# Reshaping a helical minibinder against a DUF3299 protein

The surface this binder covers is mostly loops, rich in proline and aromatic side chains, alongside a few strands and scattered charges. It belongs to a DUF3299 domain-containing protein from Rhodobacterales, and the 71-residue minibinder lays two helices across it.

Target sequence: MTSSLASPAFTRRRMLTLGSALALAPRVALAQSPRTIAWRDLIPEGVDYPEVVADGEIDVEADTWKPVWDENALQLNTRLEGELIRMPGFIIPLETRAGGITEFILAPFVGACIHVPPPPPNQLVYIKTDKPLQGTGLWTAIWVTGQLEISASSTELAEIGYRMTSPEIEIYEL

Starting binder: EERERLEEEFRELVEEFEELKERYMEYRRERYRRGRPHRGPEEEELFRRLKRLYRELVELFDEIMQEREEQ

Predicted structure:
Amino acid sequence: MTSSLASPAFTRRRMLTLGSALALAPRVALAQSPRTIAWRDLIPEGVDYPEVVADGEIDVEADTWKPVWDENALQLNTRLEGELIRMPGFIIPLETRAGGITEFILAPFVGACIHVPPPPPNQLVYIKTDKPLQGTGLWTAIWVTGQLEISASSTELAEIGYRMTSPEIEIYEL
Amino acid sequence: EERERLEEEFRELVEEFEELKERYMEYRRERYRRGRPHRGPEEEELFRRLKRLYRELVELFDEIMQEREEQ
Repeated sequence: MTSSLASPAFTRRRMLTLGSALALAPRVALAQSPRTIAWRDLIPEGVDYPEVVADGEIDVEADTWKPVWDENALQLNTRLEGELIRMPGFIIPLETRAGGITEFILAPFVGACIHVPPPPPNQLVYIKTDKPLQGTGLWTAIWVTGQLEISASSTELAEIGYRMTSPEIEIYEL
Repeated sequence: EERERLEEEFRELVEEFEELKERYMEYRRERYRRGRPHRGPEEEELFRRLKRLYRELVELFDEIMQEREEQ
């Protein structure tokens, strides 16, 4: 009844065999270890640290400052675009939900410095995470590991030149 | 240990940064309250010191985190 119409040679076994062969072909080029970088690596080689050249916008009531930077602040390290990286920083919260912080600025120094003046755009990373963070404080540093993107963002607190979505986050207390 | 020494130095420099920041913010608020458009020499000097100290703190933080990686 079924044996003559369902030859074993034409069953899904051939499809499973092909699938198994594909699963056994590792893609070494795609399984790279994250590159550990420092904040200075976000500034292209040969570019100096940005300087404030004018006050720009100061809001004394909101205690915010958006200075006018020299041209170095707009220089982003294109060699890092799309790279899987690991870097340390501090959290400046932007959005908090019931489960914790879901959007924040990663900064090279404790969050209090964002007001006097903020770091330049090439020294900030905008992070949106699907793993809300809790238990963070002024002295809480983190390691982030994820794909770094060159993406300009403007927030109430600062101009930001880099982005990372849903990184892995490791907390380190100083 | 080297990492411990660096962390203590970092905390000390952060305290210095916060003190300078408070002084700078006071001059800035005073300037704005009086409607003055330009920094005076004291505010300008504090701003320059804060920028130098900020960069030193960032470099020290990078060094501390590098020491952690080597453990």

All structures and binding effects here are computed, not observed. Each mutant is built on the running best and compared with it. Substitutions are always in the binder, and target residues are marked as such.

## Tryptophan in place of Tyr32, alanine in place of Lys51, methionine in place of Arg55

Our calculations indicate that this mutant disfavors complex formation. In the first helix, Trp32 keeps target Val60 but loses target Ile58. In the second, Ala51 gives up a salt bridge to target Glu51, while Met55 settles against target Tyr49. Binder Arg31 also loses its salt bridge, and together the losses may outweigh the new packing.

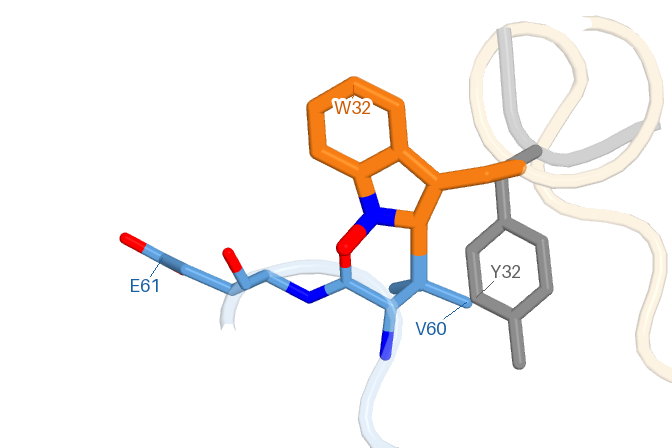
Tryptophan in place of Tyr32 near target Val60 and Glu61, with the old side chain gray, the new one orange and target residues blue. In every panel, a dashed line is a polar contact in that particular model; the discussion ignores those that don't recur across predictions.

## Methionine in place of Arg28, alanine in place of Asp62, glycine in place of Met65

Binding-wise, this mutant is predicted to be badly impaired, with no reliable docking arrangement. Methionine cannot reproduce Arg28's salt bridge to target Asp63, and Asp62 only grazes the target beforehand. Glycine removes the side chain covering target Pro88, Trp143 and Tyr172, and may also weaken the second helix.

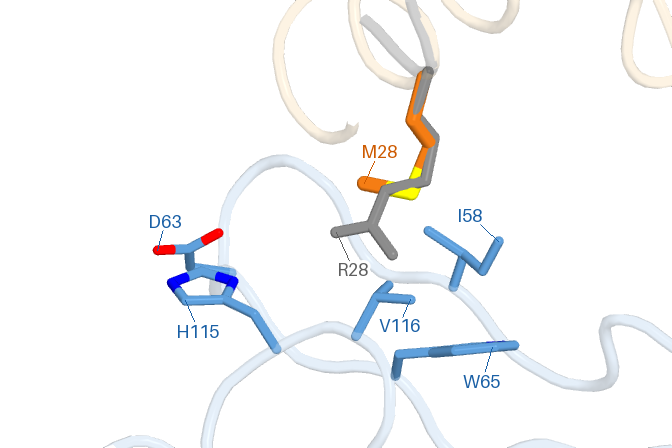
Methionine in place of Arg28, with target Ile58, Asp63 and Trp65.

## Glutamate in place of Met25, asparagine in place of Phe47, phenylalanine in place of Tyr54, tyrosine in place of Arg55

This mutant shows sharply reduced predicted binding, and its placement is uncertain. Met25 originally rests on target Val116, and Phe47 on target Val52, Trp65 and Pro117, so polar replacements plausibly suit both sites poorly. Effects of the lost hydroxyl at 54 and the new ring at 55 cannot be separated out.

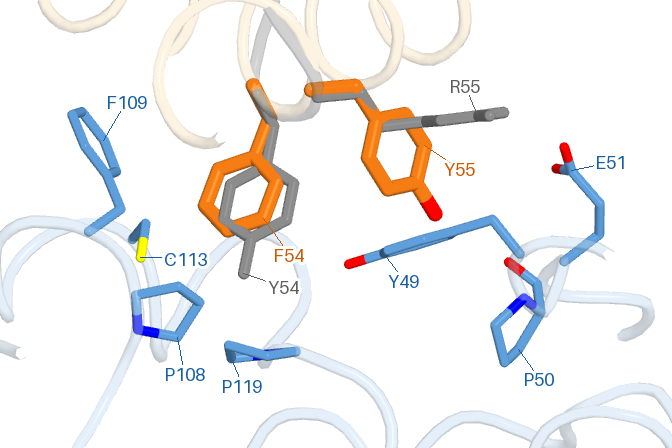
Phenylalanine in place of Tyr54 and tyrosine in place of Arg55, with target Tyr49, Phe109 and Pro119.

## Methionine in place of Lys51, valine in place of Ile64, asparagine in place of Met65, glutamate in place of Gln66

Introduced together, these substitutions are a predicted improvement for binding, and the mutant becomes the running best. Met51 trades a salt bridge for nonpolar packing on target Trp69 and Pro117, while Val64 stays peripheral. Asn65 retains target Pro88 and Trp143 and hydrogen-bonds to target Tyr172. Glu66 pairs with target Arg40, and binder Asp62 now bonds to the backbone of target Trp39. These gains seem to outweigh lost polar links from binder Glu7 and Arg28.

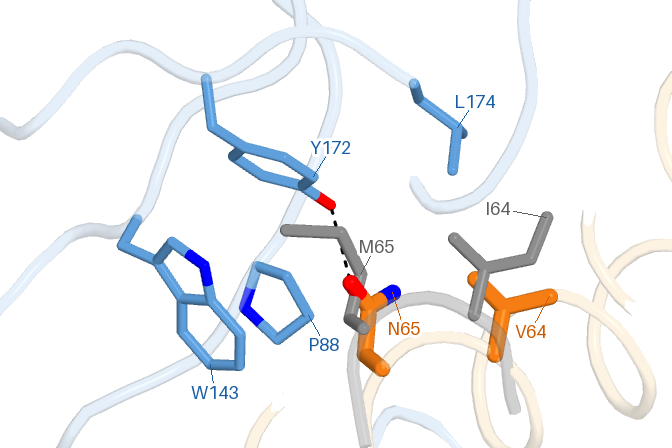
Asparagine in place of Met65 and valine in place of Ile64, with target Pro88, Trp143 and Tyr172.

## Serine in place of Tyr54, tyrosine in place of Asn65

The modelled grip on the target loosens. Tyr65 reaches target Thr36, Ile37 and Ala38, exchanging the hydrogen bond to target Tyr172 for one to Ile37's backbone. Little Ser54 keeps target Phe109 but loses target Tyr49 and Pro119. The missing ring may cost more than the added one supplies.

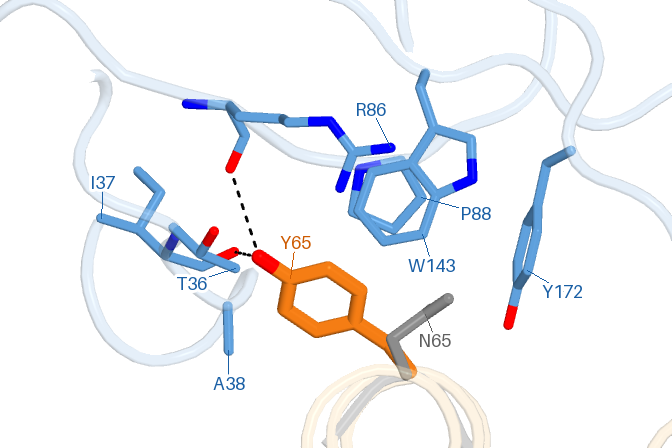
Tyrosine in place of Asn65, with target Thr36, Ile37, Ala38 and Tyr172.

## Methionine in place of Phe17, proline in place of Arg28, tryptophan in place of Tyr54, glutamine in place of Arg68

Our calculations indicate that this combination strongly disfavors complex formation, leaving no trustworthy model of the complex. Proline probably disrupts the first helix. Phe17 and Tyr54, which both rest on target Phe109, change shape at once, and Arg68's bond to the backbone of target Glu173 is put at risk.

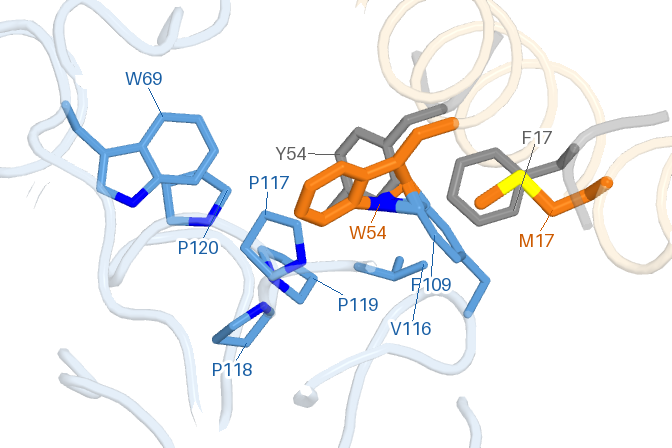
Tryptophan in place of Tyr54 and methionine in place of Phe17, with target Phe109, Pro117 and Pro119.

## Lysine in place of Arg55, threonine in place of Val58

In predicted binding, this mutant is improved, and both substitutions carry forward. Lys55 lies against target Tyr49, as arginine does. Thr58 keeps target Pro108 and adds target Trp39, although binder Met51 leaves target Trp69. Threonine is about valine's size, so its polar hydroxyl may suit this spot, but neither substitution is tested alone.

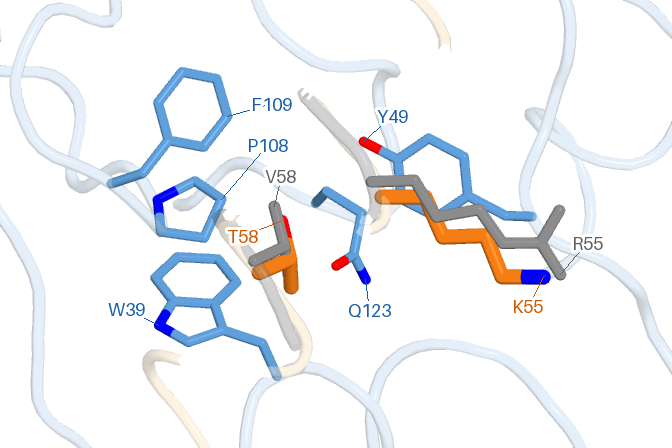
Threonine in place of Val58 and lysine in place of Arg55, with target Trp39, Tyr49 and Pro108.

## Phenylalanine in place of Tyr54 and of Leu57

This mutant shows greatly reduced computed binding and finds no convincing fit. In the running best, Tyr54 packs among target Tyr49, Phe109, Pro117 and Pro119 and hydrogen-bonds to Pro117's backbone, presumably through the hydroxyl that phenylalanine lacks. A ring at 57 could also crowd target Phe109, where leucine already fits.

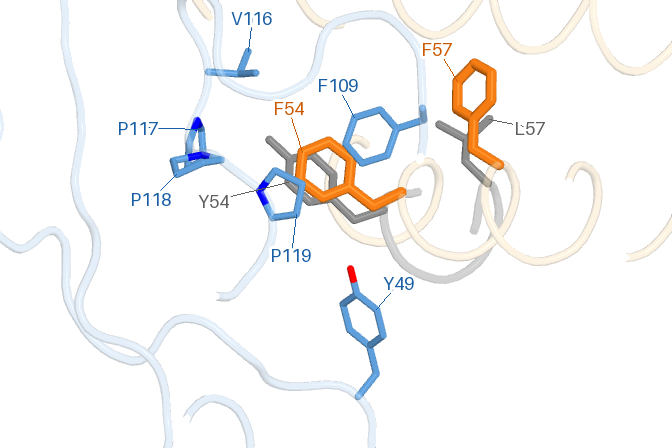
Phenylalanine in place of Tyr54 and Leu57, with target Tyr49, Phe109 and Pro117.

## Phenylalanine in place of Arg3 and of Tyr24, histidine in place of Arg68

These substitutions are a predicted improvement and join the running best. Phe3 just brushes target Leu174. Phe24 keeps target Trp65 but loses target Val116, and His68 stays on target Tyr172 without arginine's bond to the backbone of target Glu173. The contacts do not explain the gain.

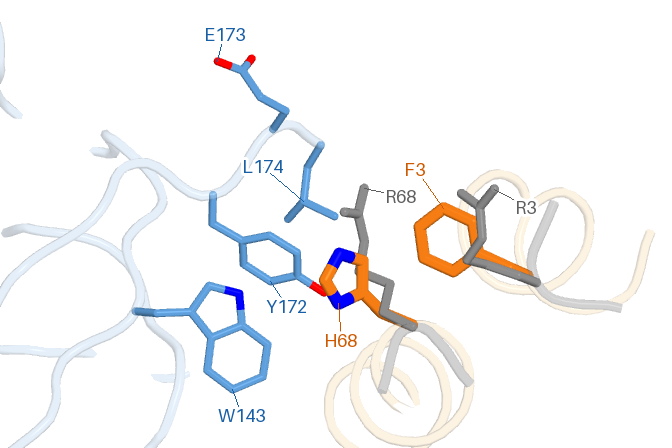
Histidine in place of Arg68 and phenylalanine in place of Arg3, with target Tyr172, Glu173 and Leu174.

## Serine in place of Met25, phenylalanine in place of Lys55, isoleucine in place of His68, valine in place of Glu69

The predicted grip loosens considerably. Ser25, Phe55 and Ile68 keep their respective partners, target His115, Tyr49 and Tyr172. The clearest local loss is near the second helix's end, where Val69 cannot form glutamate's salt bridge to target Arg86 and scarcely reaches target Trp143.

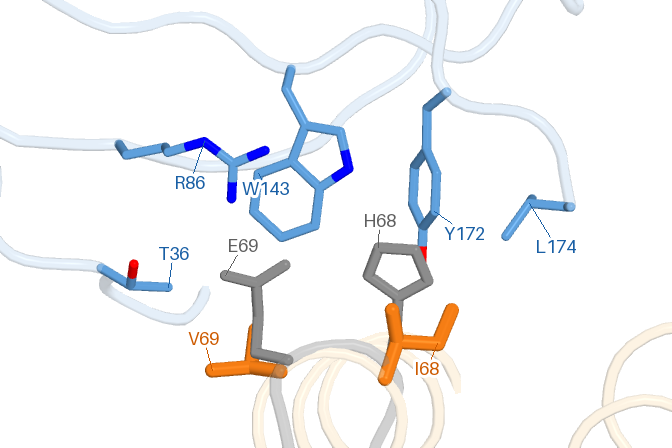
Valine in place of Glu69 and isoleucine in place of His68, with target Arg86, Trp143 and Tyr172.

## Asparagine in place of Asp62, histidine in place of Asn65, alanine in place of Glu69

Our calculations indicate that this trio strongly disfavors complex formation. His65 preserves the hydrogen bond to target Tyr172. Asn62 still bonds to the backbone of target Trp39 but loses both the salt bridge and the backbone bond to target Arg40, while Ala69 loses target Arg86. Removing two acidic partners for these arginines is a likely cause.

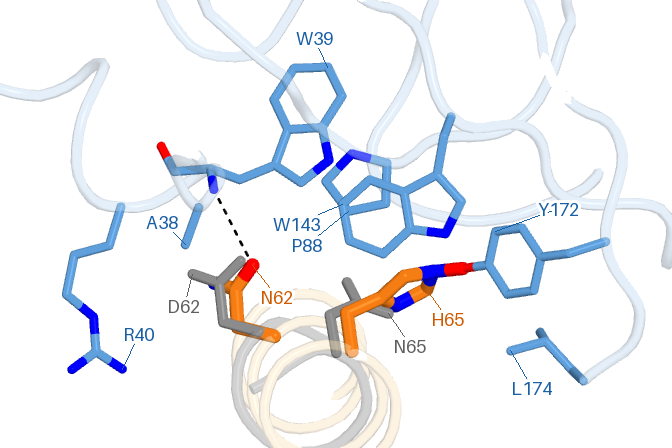
Histidine in place of Asn65 and asparagine in place of Asp62, with target Trp39, Arg40 and Tyr172.

## Arginine in place of Lys55, valine in place of Thr58

Binding-wise, this return to the starting residues is heavily impaired in the model. Arg55 still meets target Tyr49. Val58 keeps target Pro108 but exchanges target Trp39 for target Tyr49 and Phe109, and binder Lys21 loses its bond to the backbone of target Gly111. The lysine and threonine pair appears to seat the binder better.

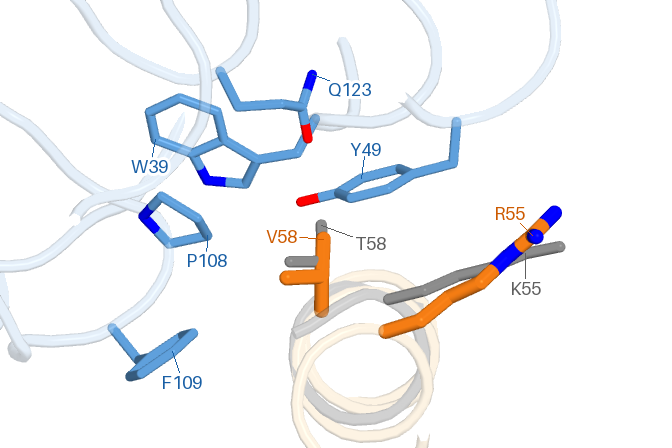
Valine in place of Thr58 and arginine in place of Lys55, with target Trp39, Tyr49 and Pro108.

## Arginine in place of Glu18, methionine in place of Phe61, tyrosine in place of Asp62, arginine in place of Asn65

This mutant shows much weaker predicted binding, and the binder shifts position. Phe61 spans target Trp39, Pro88, Gly89, Phe90, Pro108 and Tyr172, whereas Met61 reaches only target Phe90, Pro108 and Phe109. Tyr62 abandons target Arg40, and Arg65 loses target Tyr172. New contacts from Tyr62 to target Gln123 and Arg18 to target His115 apparently cannot compensate.

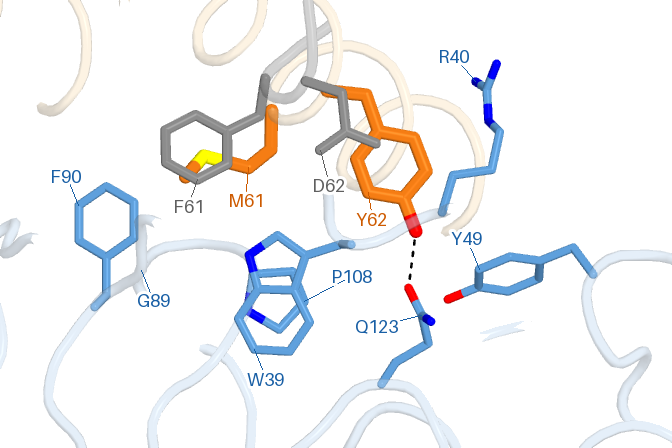
Methionine in place of Phe61 and tyrosine in place of Asp62, with target Trp39, Arg40 and Phe90.

## Leucine in place of Phe10, asparagine in place of Phe61, glutamate in place of Asp62 and aspartate in place of Glu69

Together, these substitutions are a major predicted setback, with no dependable bound structure. Both rings that cover target Phe90 disappear, probably leaving that hydrophobic patch poorly filled. The acid swaps preserve charge but alter reach toward target Arg40 and Arg86.

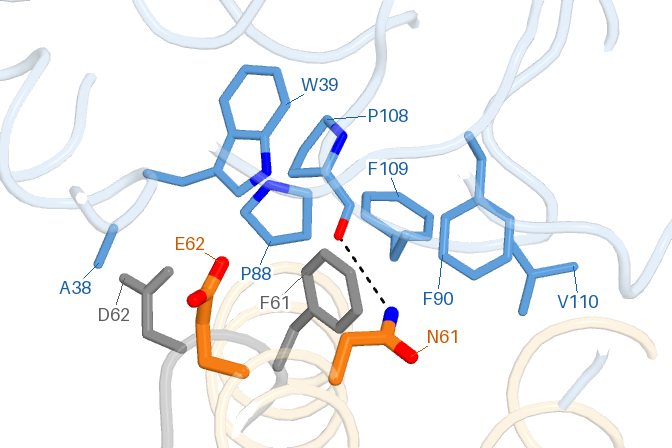
Asparagine in place of Phe61 and glutamate in place of Asp62, with target Trp39, Pro88 and Phe90.

## Tyrosine in place of Phe24, isoleucine in place of Thr58, aspartate in place of Glu59 and of Glu69

The computed grip loosens markedly. Tyr24 regains target Val116, position 59 stays out of steady contact, and Asp69 keeps target Arg86 but loses target Trp143. Like valine, Ile58 leaves target Trp39 for target Tyr49 and Phe109, and binder Lys21 again loses target Gly111. The repetition suggests that threonine fits better than either nonpolar alternative.

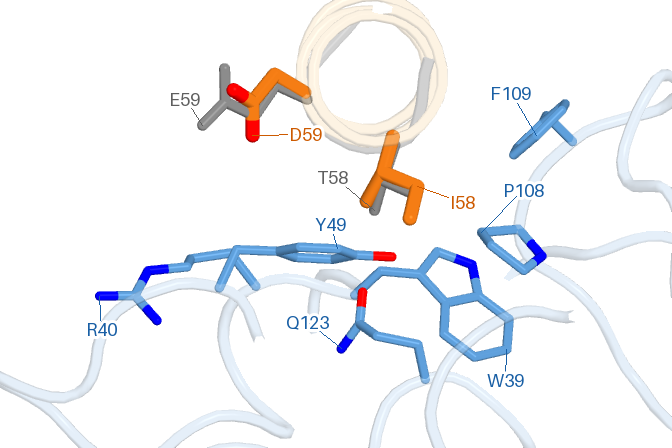
Isoleucine in place of Thr58 and aspartate in place of Glu59, with target Trp39, Tyr49 and Phe109.

## Leucine in place of Phe17, alanine in place of Arg28, tyrosine in place of Glu59, phenylalanine in place of Glu66

Our calculations indicate that this mutant strongly disfavors complex formation. Leu17 keeps target Phe109 but loses target Gly111, while positions 28 and 59 make little contact either way. Phe66 swaps the salt bridge to target Arg40 for packing on target Ala38. The binder shifts, and its Phe61, Asn65 and His68 all lose packing on target Tyr172, which may account for the decline.

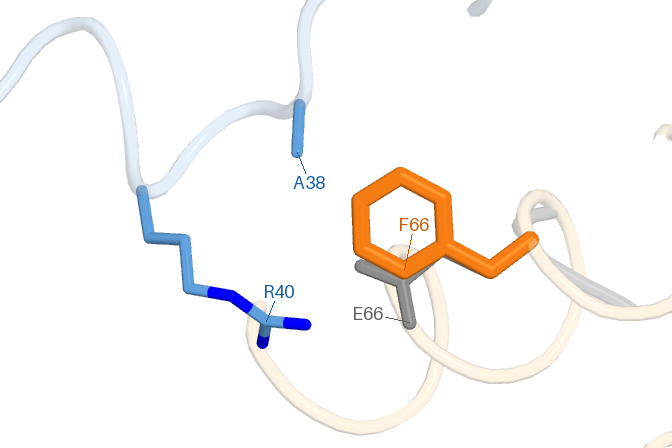
Phenylalanine in place of Glu66, with target Ala38 and Arg40.

## The final design

The overall best carries Phe3, Phe24, Met51, Lys55, Thr58, Val64, Asn65, Glu66 and His68. It is predicted to bind far better than the start, with a confidently modelled interface.

Final binder: EEFERLEEEFRELVEEFEELKERFMEYRRERYRRGRPHRGPEEEELFRRLMRLYKELTELFDEVNEEHEEQ

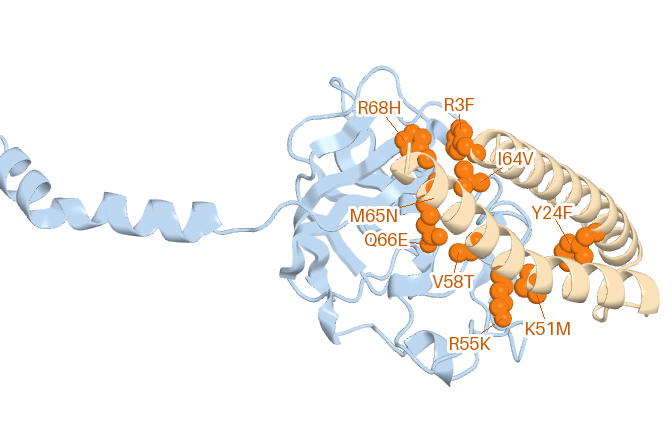
The final complex, with the target pale blue, the binder pale orange and side chains that differ from the start as orange spheres.

## What this target wants

Because substitutions come in groups, preferences at single positions are inferences. The predictions favor an aromatic core: binder Phe10, Phe17 and Phe61 over the patch around target Phe90 and Phe109, with Phe47 and Tyr54 against the proline-rich loop. Tyr54 offers a hydrogen bond as well, and nonpolar Met51 and Leu57 fill in beside it.

Along the second helix, they favor small, polar Thr58 beside target Trp39, paired with Lys55 on target Tyr49, and Asn65 and His68 against target Tyr172. Acidic side chains belong at 62 and 66 for target Arg40, and at 69 for target Arg86.

They disfavor combinations that neutralize those acids, shrink the core rings, replace Tyr54, put valine or isoleucine at 58, or insert proline or glycine into the helices.